# Edits to a nanobody directed at inosine-5'-monophosphate dehydrogenase

The starting design was a 115-residue nanobody, modelled against inosine-5'-monophosphate dehydrogenase with its CDR2 beside a helix and its CDR3 across neighbouring strands and loops. All structures and binding effects described here were computed, not measured.

Target sequence: MTVNQILSTKGKDVFSILSTNTVFEALTVMSEKNIGAILIIEEGVLKGILSERDYARKIVLKSKSSKKAFVHEIMVTEVFTVSPSDKLEFCMELMSTKRVRHLPVVENDVVVGIISISDVVKAIIEMQKETIAHLNSYITQ

Starting nanobody: QLQLVESGGGLVQAGGSMRLSCAASRNIDFIQMGWHRQAPGKQRELVAKIVVDLTKYADSVKGRFTISRDNTKNTVYLQMNSLKVEDTAVYYCAAQEATPLKTYWGQGTQVTVSS

Structure prediction before any mutation:
């Protein structure tokens, strides 16, 4: 199973904000779109990622205001990406090894989607269900 | 601004081995590095990539090619074994920074595999 196959199932929508937006504006978009992380894209170029986890750790626990803080102050710039042709197993290893929960999908220097750990888990569950169904069919022949 | 210089290409007989090197102008510790190739009349294709210690290979080179890196020298290698005439191409080193998203390319090195 490839990243492109996962994107075909979950959708290819990419939601983004600017580094000069407030953290509150970023959180508002994440809430409205029901996503746990948002990309920072400026003039078509990926600049970083911001997650609800970053908000909790860098704003809430530091007693800052999300209405005053800017995205660039807390966004993560050490970002790992994958391509549409990458396999699910590569994504799993990258997420586990680097302890990241979201991977932007990049093709020809353009972000074409995003994969979350929940997307990966869903894909694994569906693959396991198919394997169980094939085995049951085989043993009942 | 990241400059990449490939070396190690040339002529080799089928069944032979060759090692390509890619020297980067600065630290590559967290940069996704890869080798691509372009045969005459074909599109450039990924051969191998390395992200920290995780590697991926094109199916056509699995078991024959190995990508590795030496971060102390800012250098990435492609060891090519059991070379085939089909491996004849210009080989390009690539470095992808994620933020800002940018891919840097070397000028390429010719690999020619003769029968």
């Amino acid at each position: 199973m490839t990243v492109n196959q996962i994107l075909s199932t979950k959708g290819k929508d990419v939601f983004s904000i600017l580094s000069t937006n407030t953290v509150f504006e970023a959180l508002t978009v994440m809430s409205e779109k029901n996503i746990g992380a948002i990309l920072i894209i400026e003039e078509g170029v990926l600049k970083g990622i911001l997650s609800e986890r970053d908000y909790a750790r860098k704003i809430v626990l530091k007693s800052k205001s999300s209405k005053k803080a800017f995205v660039h102050e807390i966004m993560v710039t050490e970002v790992f990406t994958v391509s549409p042709s990458d396999k699910l197993e590569f994504c799993m290893e990258l997420m586990s090894t680097k302890r990241v929960r979201h991977l932007p999908v990049v093709e020809n220097d353009v972000v074409v989607g995003i994969i979350s750990i929940s997307d990966v888990v869903k894909a694994i569950i569906e693959m396991q269900k198919e394997t169980i169904a094939h085995l049951n069919s085989y043993i009942t022949q | 601004q990241l400059q990449l210089v490939e070396s190690g290409g040339g002529l080799v007989q089928a069944g032979g081995s060759m090692r390509l090197s890619c020297a980067a102008s600065r630290n590559i510790d967290f940069i996704q590095m890869g080798w691509h190739r372009q045969a005459p009349g074909k599109q450039r294709e990924l051969v191998a990539k390395i992200v920290v210690d995780l590697t991926k290979y094109a199916d056509s080179v699995k078991g024959r090619f190995t990508i590795s890196r030496d971060n102390t020298k800012n250098t990435v290698y492609l060891q090519m074994n059991s070379l085939k005439v089909e491996d004849t191409a210009v080989y390009y080193c690539a470095a992808q920074e994620a933020t800002p998203l940018k891919t840097y390319w070397g000028q390429g090195t010719q690999v020619t595999v003769s029968s």

Residues are numbered sequentially along each chain, not by an antibody scheme. In CDR1, Phe30 rested against target Glu78. In CDR2, Lys49 and Lys56 formed salt bridges with target Asp86, while Val51, Val52 and Leu54 covered target Phe80 and the helical residues Glu93, Leu94 and Lys98. CDR3 made hydrogen bonds from Gln96, Thr99 and Thr103 to target Thr81, Thr77 and Asp109, respectively, and set Leu101 in a largely hydrophobic patch.

## Ala98Gln+Thr99Ser+Lys102Arg

Predicted binding of the Ala98Gln+Thr99Ser+Lys102Arg variant was greatly impaired relative to the starting design. In CDR3, Ala98 had touched target Val79, and Thr99 had lain against target Leu46, Lys47, Thr77 and Val79. The variant could not be placed reliably, so crowding by glutamine and loss of the threonine methyl remained only possible causes.

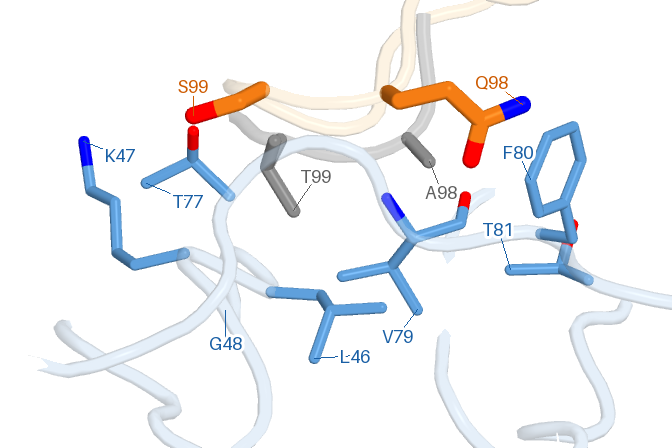
Thr99Ser and Ala98Gln near target Leu46, Lys47 and Val79, with old side chains gray, new ones orange and target residues blue. Dashes in these pictures mark polar contacts in a single prediction; the text goes by what most predictions agree on, which may be fewer bonds.

## Leu54His+Thr55Leu+Thr99Gln

Following Leu54His+Thr55Leu+Thr99Gln, the nanobody was predicted to bind far less tightly, leaving the starting design as the current lead. No dependable pose emerged. Polar histidine may have suited target Leu94 less well than Leu54 had, and glutamine may have been too long for the niche of Thr99.

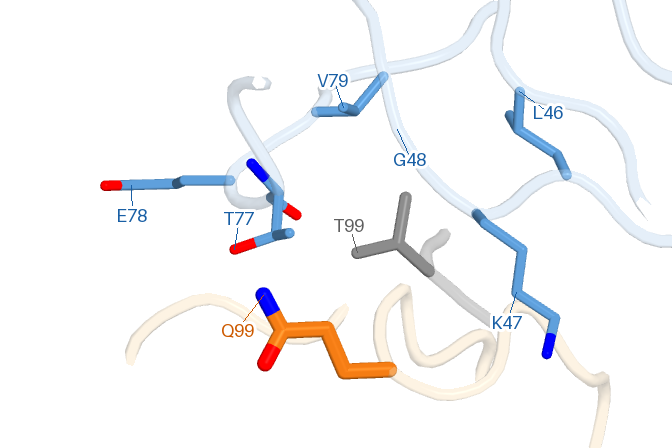
Thr99Gln, with the variant laid onto the earlier pose, near target Lys47, Thr77 and Val79.

## Lys56Met

Under Lys56Met, the modelled interface became stronger, and this variant became the current lead. The CDR2 lysine's salt bridge to target Asp86 and hydrogen bond to the Ser85 backbone gave way to methionine packing against target Asp86, Lys87 and Phe90. Binder Leu54 also reached target Thr97, and framework Asp59 gained a salt bridge with target Lys87. A flexible, nonpolar chain probably suited the aromatic ring while removing a positive charge near that target lysine.

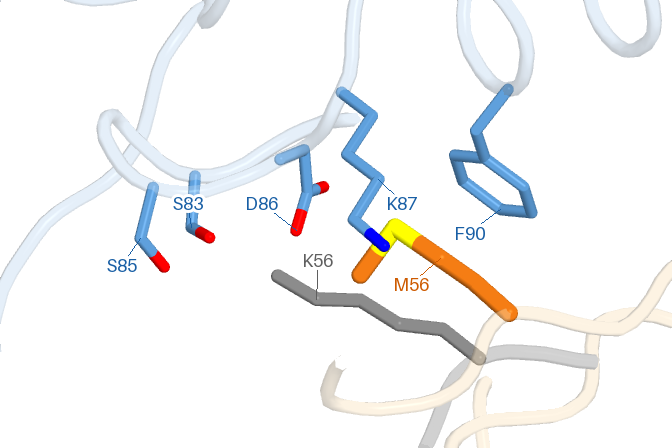
Lys56Met beside target Ser85, Asp86, Lys87 and Phe90.

## Phe30Asn+Gln32Glu+Leu54Val

The Phe30Asn+Gln32Glu+Leu54Val variant gained predicted affinity, and all three edits were carried forward. Asn30 hydrogen-bonded to target Glu78 and touched Phe80, while Val54 added target Phe90 to the helix contacts that leucine had made. Glu32 lost glutamine's hydrogen bond to the target Thr81 backbone, and CDR3 shed some contacts, including the backbone bond from Leu101 to target Leu46. The gains apparently outweighed these losses, although no edit could be credited alone.

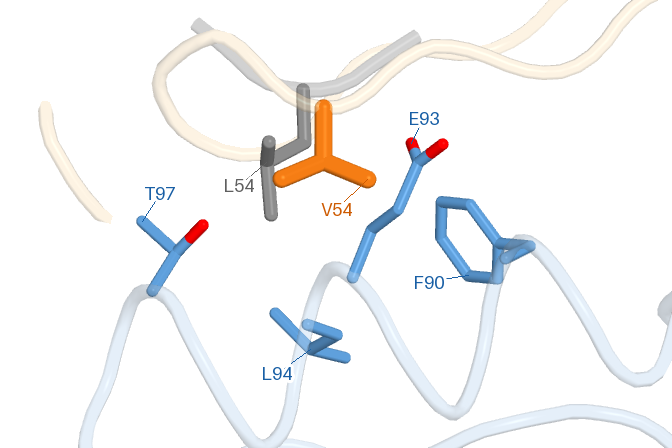
Leu54Val beside target Phe90, Glu93, Leu94 and Thr97.

## Asn30Phe+Met56Glu+Thr99Val

Set against the current lead, Asn30Phe+Met56Glu+Thr99Val was far inferior in computed binding and was dropped. Its placement was uncertain, but phenylalanine could not keep the side-chain hydrogen bond to target Glu78, and glutamate may have been repelled by target Asp86.

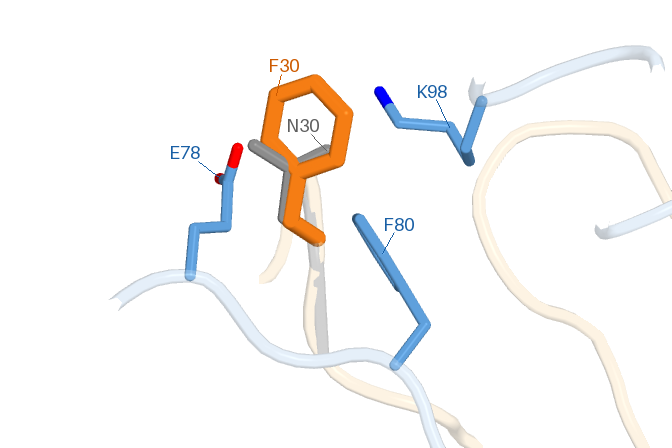
Asn30Phe, with the variant superposed on the earlier pose, near target Glu78, Phe80 and Lys98.

## Thr55Ile

Swapped into the current lead, Thr55Ile did not appreciably alter predicted binding and was not retained. Both side chains merely grazed target Phe90 and Glu93, suggesting that this CDR2 position was peripheral. A new contact between binder Val51 and target Phe90 brought no evident benefit.

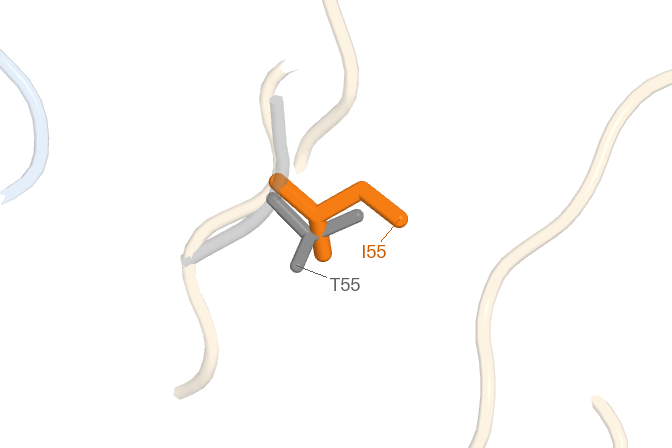
Thr55Ile, with no target residue close enough to be drawn.

## Asn30Phe+Met56Ser+Leu101Ala

In predicted binding, the Asn30Phe+Met56Ser+Leu101Ala variant was severely impaired, and the current lead stood. Leu101 had nestled among target Leu46, Val106, Asp109 and Val110, and Met56 against target Phe90. Shortening both plausibly removed hydrophobic packing from CDR3 and CDR2 together, though there was no trustworthy pose to confirm this.

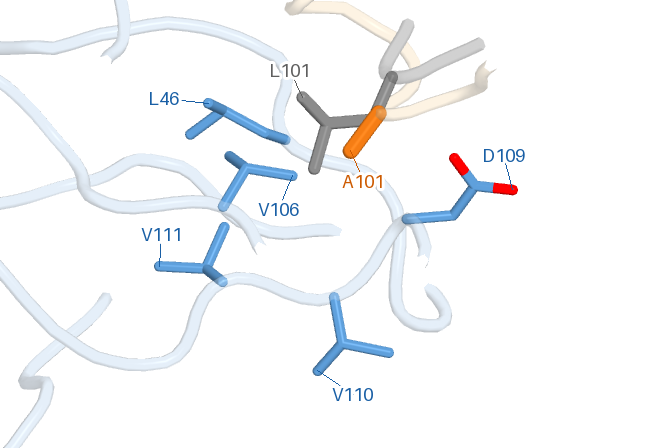
Leu101Ala among target Leu46, Val106, Asp109 and Val110.

## Val51Met+Val54Phe+Met56Tyr

After Val51Met+Val54Phe+Met56Tyr, the nanobody was expected to bind much less tightly, and the edits were discarded. The original CDR2 residues had together covered target Phe80, Phe90 and Leu94. Every replacement was bulkier and may have overfilled this surface, but the variant's position was unresolved.

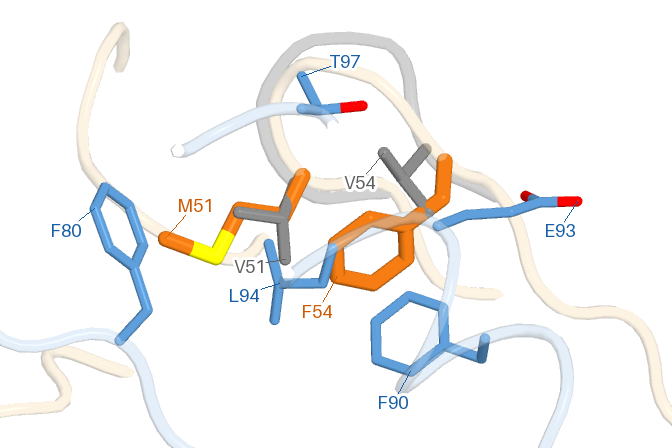
Val54Phe and Val51Met, with the variant laid onto the earlier pose, near target Phe80, Phe90 and Leu94.

## Ala98Gln+Lys102Arg+Thr103Pro

With Ala98Gln+Lys102Arg+Thr103Pro, the modelled interface became far weaker, and the variant was set aside. Proline, lacking both a hydroxyl and a backbone NH, kept none of the hydrogen bonding from Thr103 to target Asp109. Gln98 gained a hydrogen bond to target Thr81, but binder Gln96 lost its own. Arg102 made no stable contact, and Leu101 parted from target Val110. Weaker anchoring of CDR3 was the likely cost.

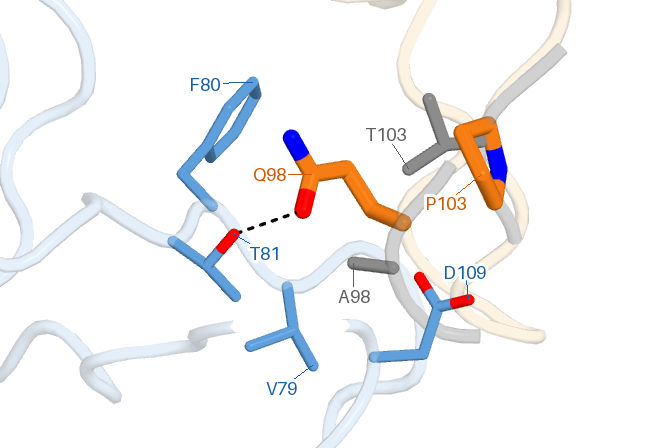
Ala98Gln and Thr103Pro near target Val79, Thr81 and Asp109.

## Thr55Ile+Gln96Tyr+Ala98Tyr

The Thr55Ile+Gln96Tyr+Ala98Tyr variant lost much predicted affinity and was not kept. It had no reliable pose. Because Thr55Ile alone had been neutral, suspicion fell on the CDR3 tyrosines, whose rings may not have fitted where Gln96 and Ala98 had met target Thr81 and Val79.

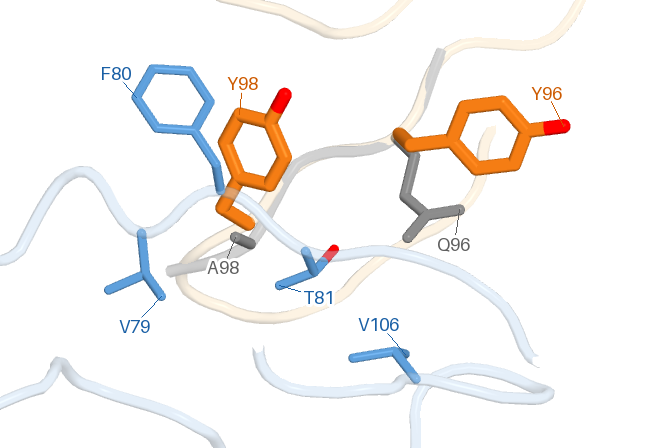
Ala98Tyr and Gln96Tyr near target Val79, Thr81 and Val106.

## Leu101Ile

Compared with the current lead, Leu101Ile was essentially indistinguishable in computed binding, so leucine stayed. Isoleucine still touched target Leu46, Val106 and Asp109 but not Val110, and binder Thr103 lost its backbone hydrogen bond to target Asp109. The patch seemed to tolerate either branching pattern in an aliphatic chain of this size.

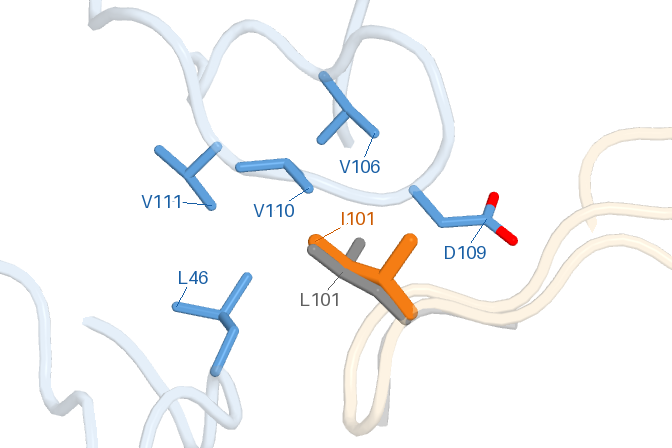
Leu101Ile among target Leu46, Val106, Asp109 and Val110.

## Gln96Leu+Glu97Arg+Thr99Val

Introduced into the current lead, Gln96Leu+Glu97Arg+Thr99Val boosted predicted binding, and these CDR3 edits were adopted. Val99 lay against target Lys47, Thr77 and Val79, without threonine's contact with Leu46 or its hydrogen bond to the Thr77 backbone. Leu96 gave up the hydrogen bond to target Thr81 and only brushed that residue and Val106. Arg97, like the glutamate before it, had no persistent partner, and binder Asn30 lost its packing against target Glu78 while keeping the hydrogen bond. These contacts did not readily explain the gain.

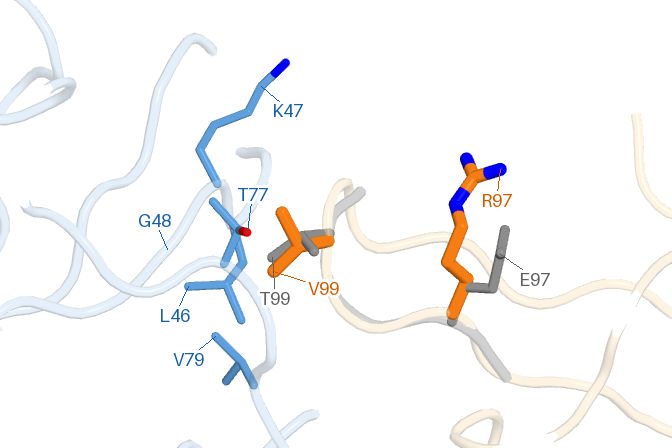
Thr99Val and Glu97Arg, shown with target Leu46, Lys47, Thr77 and Val79.

## Val54Tyr+Met56Lys+Pro100Arg

Binding of the Val54Tyr+Met56Lys+Pro100Arg variant was predicted to be heavily impaired, and the current lead was kept. Without a credible pose, the causes were conjectural. Tyrosine may have crowded the target helix, while Lys56 and Arg100 would have brought positive charges near target Lys87 and Lys47, respectively.

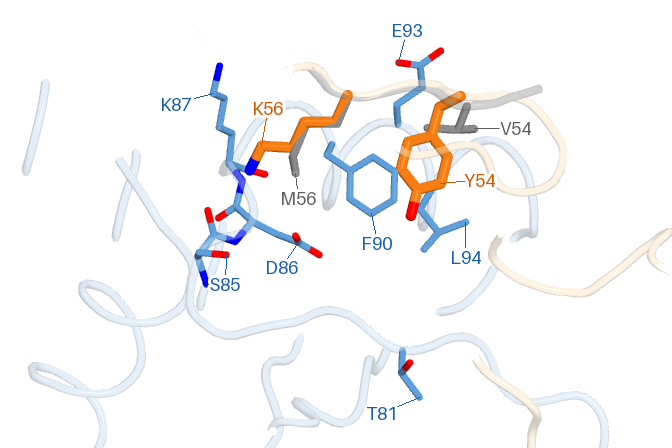
Val54Tyr and Met56Lys, with the variant superposed on the earlier pose, near target Asp86, Lys87, Phe90 and Leu94.

## Asn30Phe+Glu32Pro+Met56Lys

Following Asn30Phe+Glu32Pro+Met56Lys, the nanobody was computed to bind far less tightly, and the variant was rejected. It could not be positioned with confidence. Two edits restored starting residues, presumably sacrificing the hydrogen bond to target Glu78 and methionine's packing against target Phe90. Proline may also have distorted CDR1.

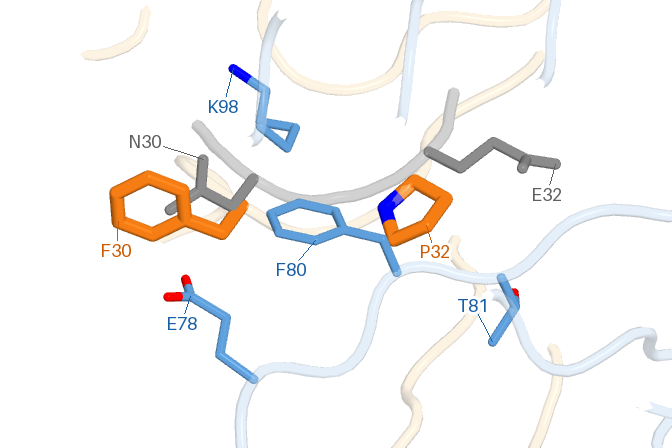
Asn30Phe and Glu32Pro near target Glu78, Phe80 and Thr81.

## Lys49Ser+Met56His+Pro100Val

Under Lys49Ser+Met56His+Pro100Val, the predicted interface became much weaker, leaving the current lead unchanged. Lys49 had paired with target Asp86 and leaned on Phe90, roles that a short, neutral serine was unlikely to fill. Histidine may have disturbed the same patch, although the variant's geometry remained uncertain.

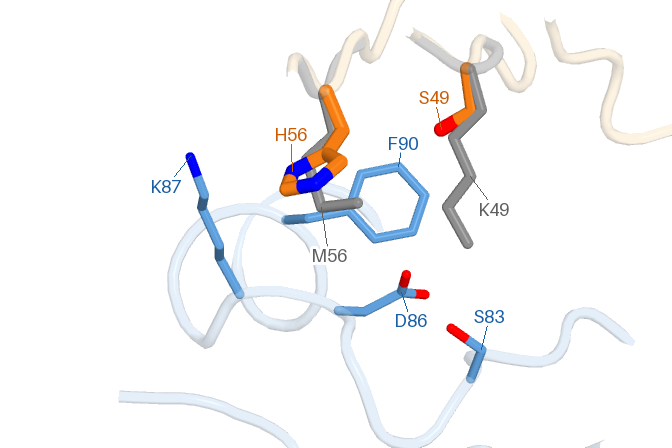
Met56His and Lys49Ser, with the variant laid onto the earlier pose, near target Asp86, Lys87 and Phe90.

## The resulting design

The best design overall carried Phe30Asn+Gln32Glu+Leu54Val+Lys56Met+Gln96Leu+Glu97Arg+Thr99Val. Its interface was modelled with confidence, and its predicted binding far exceeded that of the starting design.

Final nanobody: QLQLVESGGGLVQAGGSMRLSCAASRNIDNIEMGWHRQAPGKQRELVAKIVVDVTMYADSVKGRFTISRDNTKNTVYLQMNSLKVEDTAVYYCAALRAVPLKTYWGQGTQVTVSS

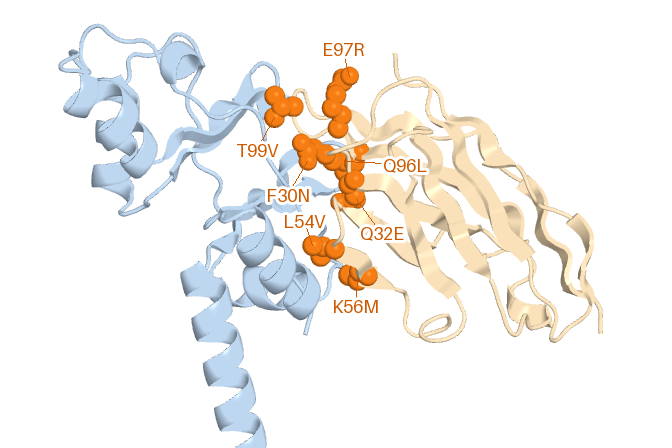
The final complex, with the target pale blue, the binder pale orange and side chains that differ from the start as orange spheres.

## What the target wants from a binder

The predictions favored modest aliphatic side chains in CDR2: Val51 and Val54 over target Phe80 and the helix, and Met56 against target Lys87 and Phe90. Only the benefit of Met56 was shown in isolation. In CDR3, they favored a small Ala98 and a compact Val99 beside target Val79, with leucine or isoleucine at position 101 against target Leu46 and Val106. Polar anchors surrounded this packing, joining binder Asn30, Lys49, Asp59 and Thr103 to target Glu78, Asp86, Lys87 and Asp109, respectively.

The predictions disfavored aromatic residues at binder positions 30, 54, 56, 96 and 98, charge at 56, shortened side chains at 49 and 101, and proline at 103. Most of these cautions came from combined edits and therefore could not be assigned firmly to any one position.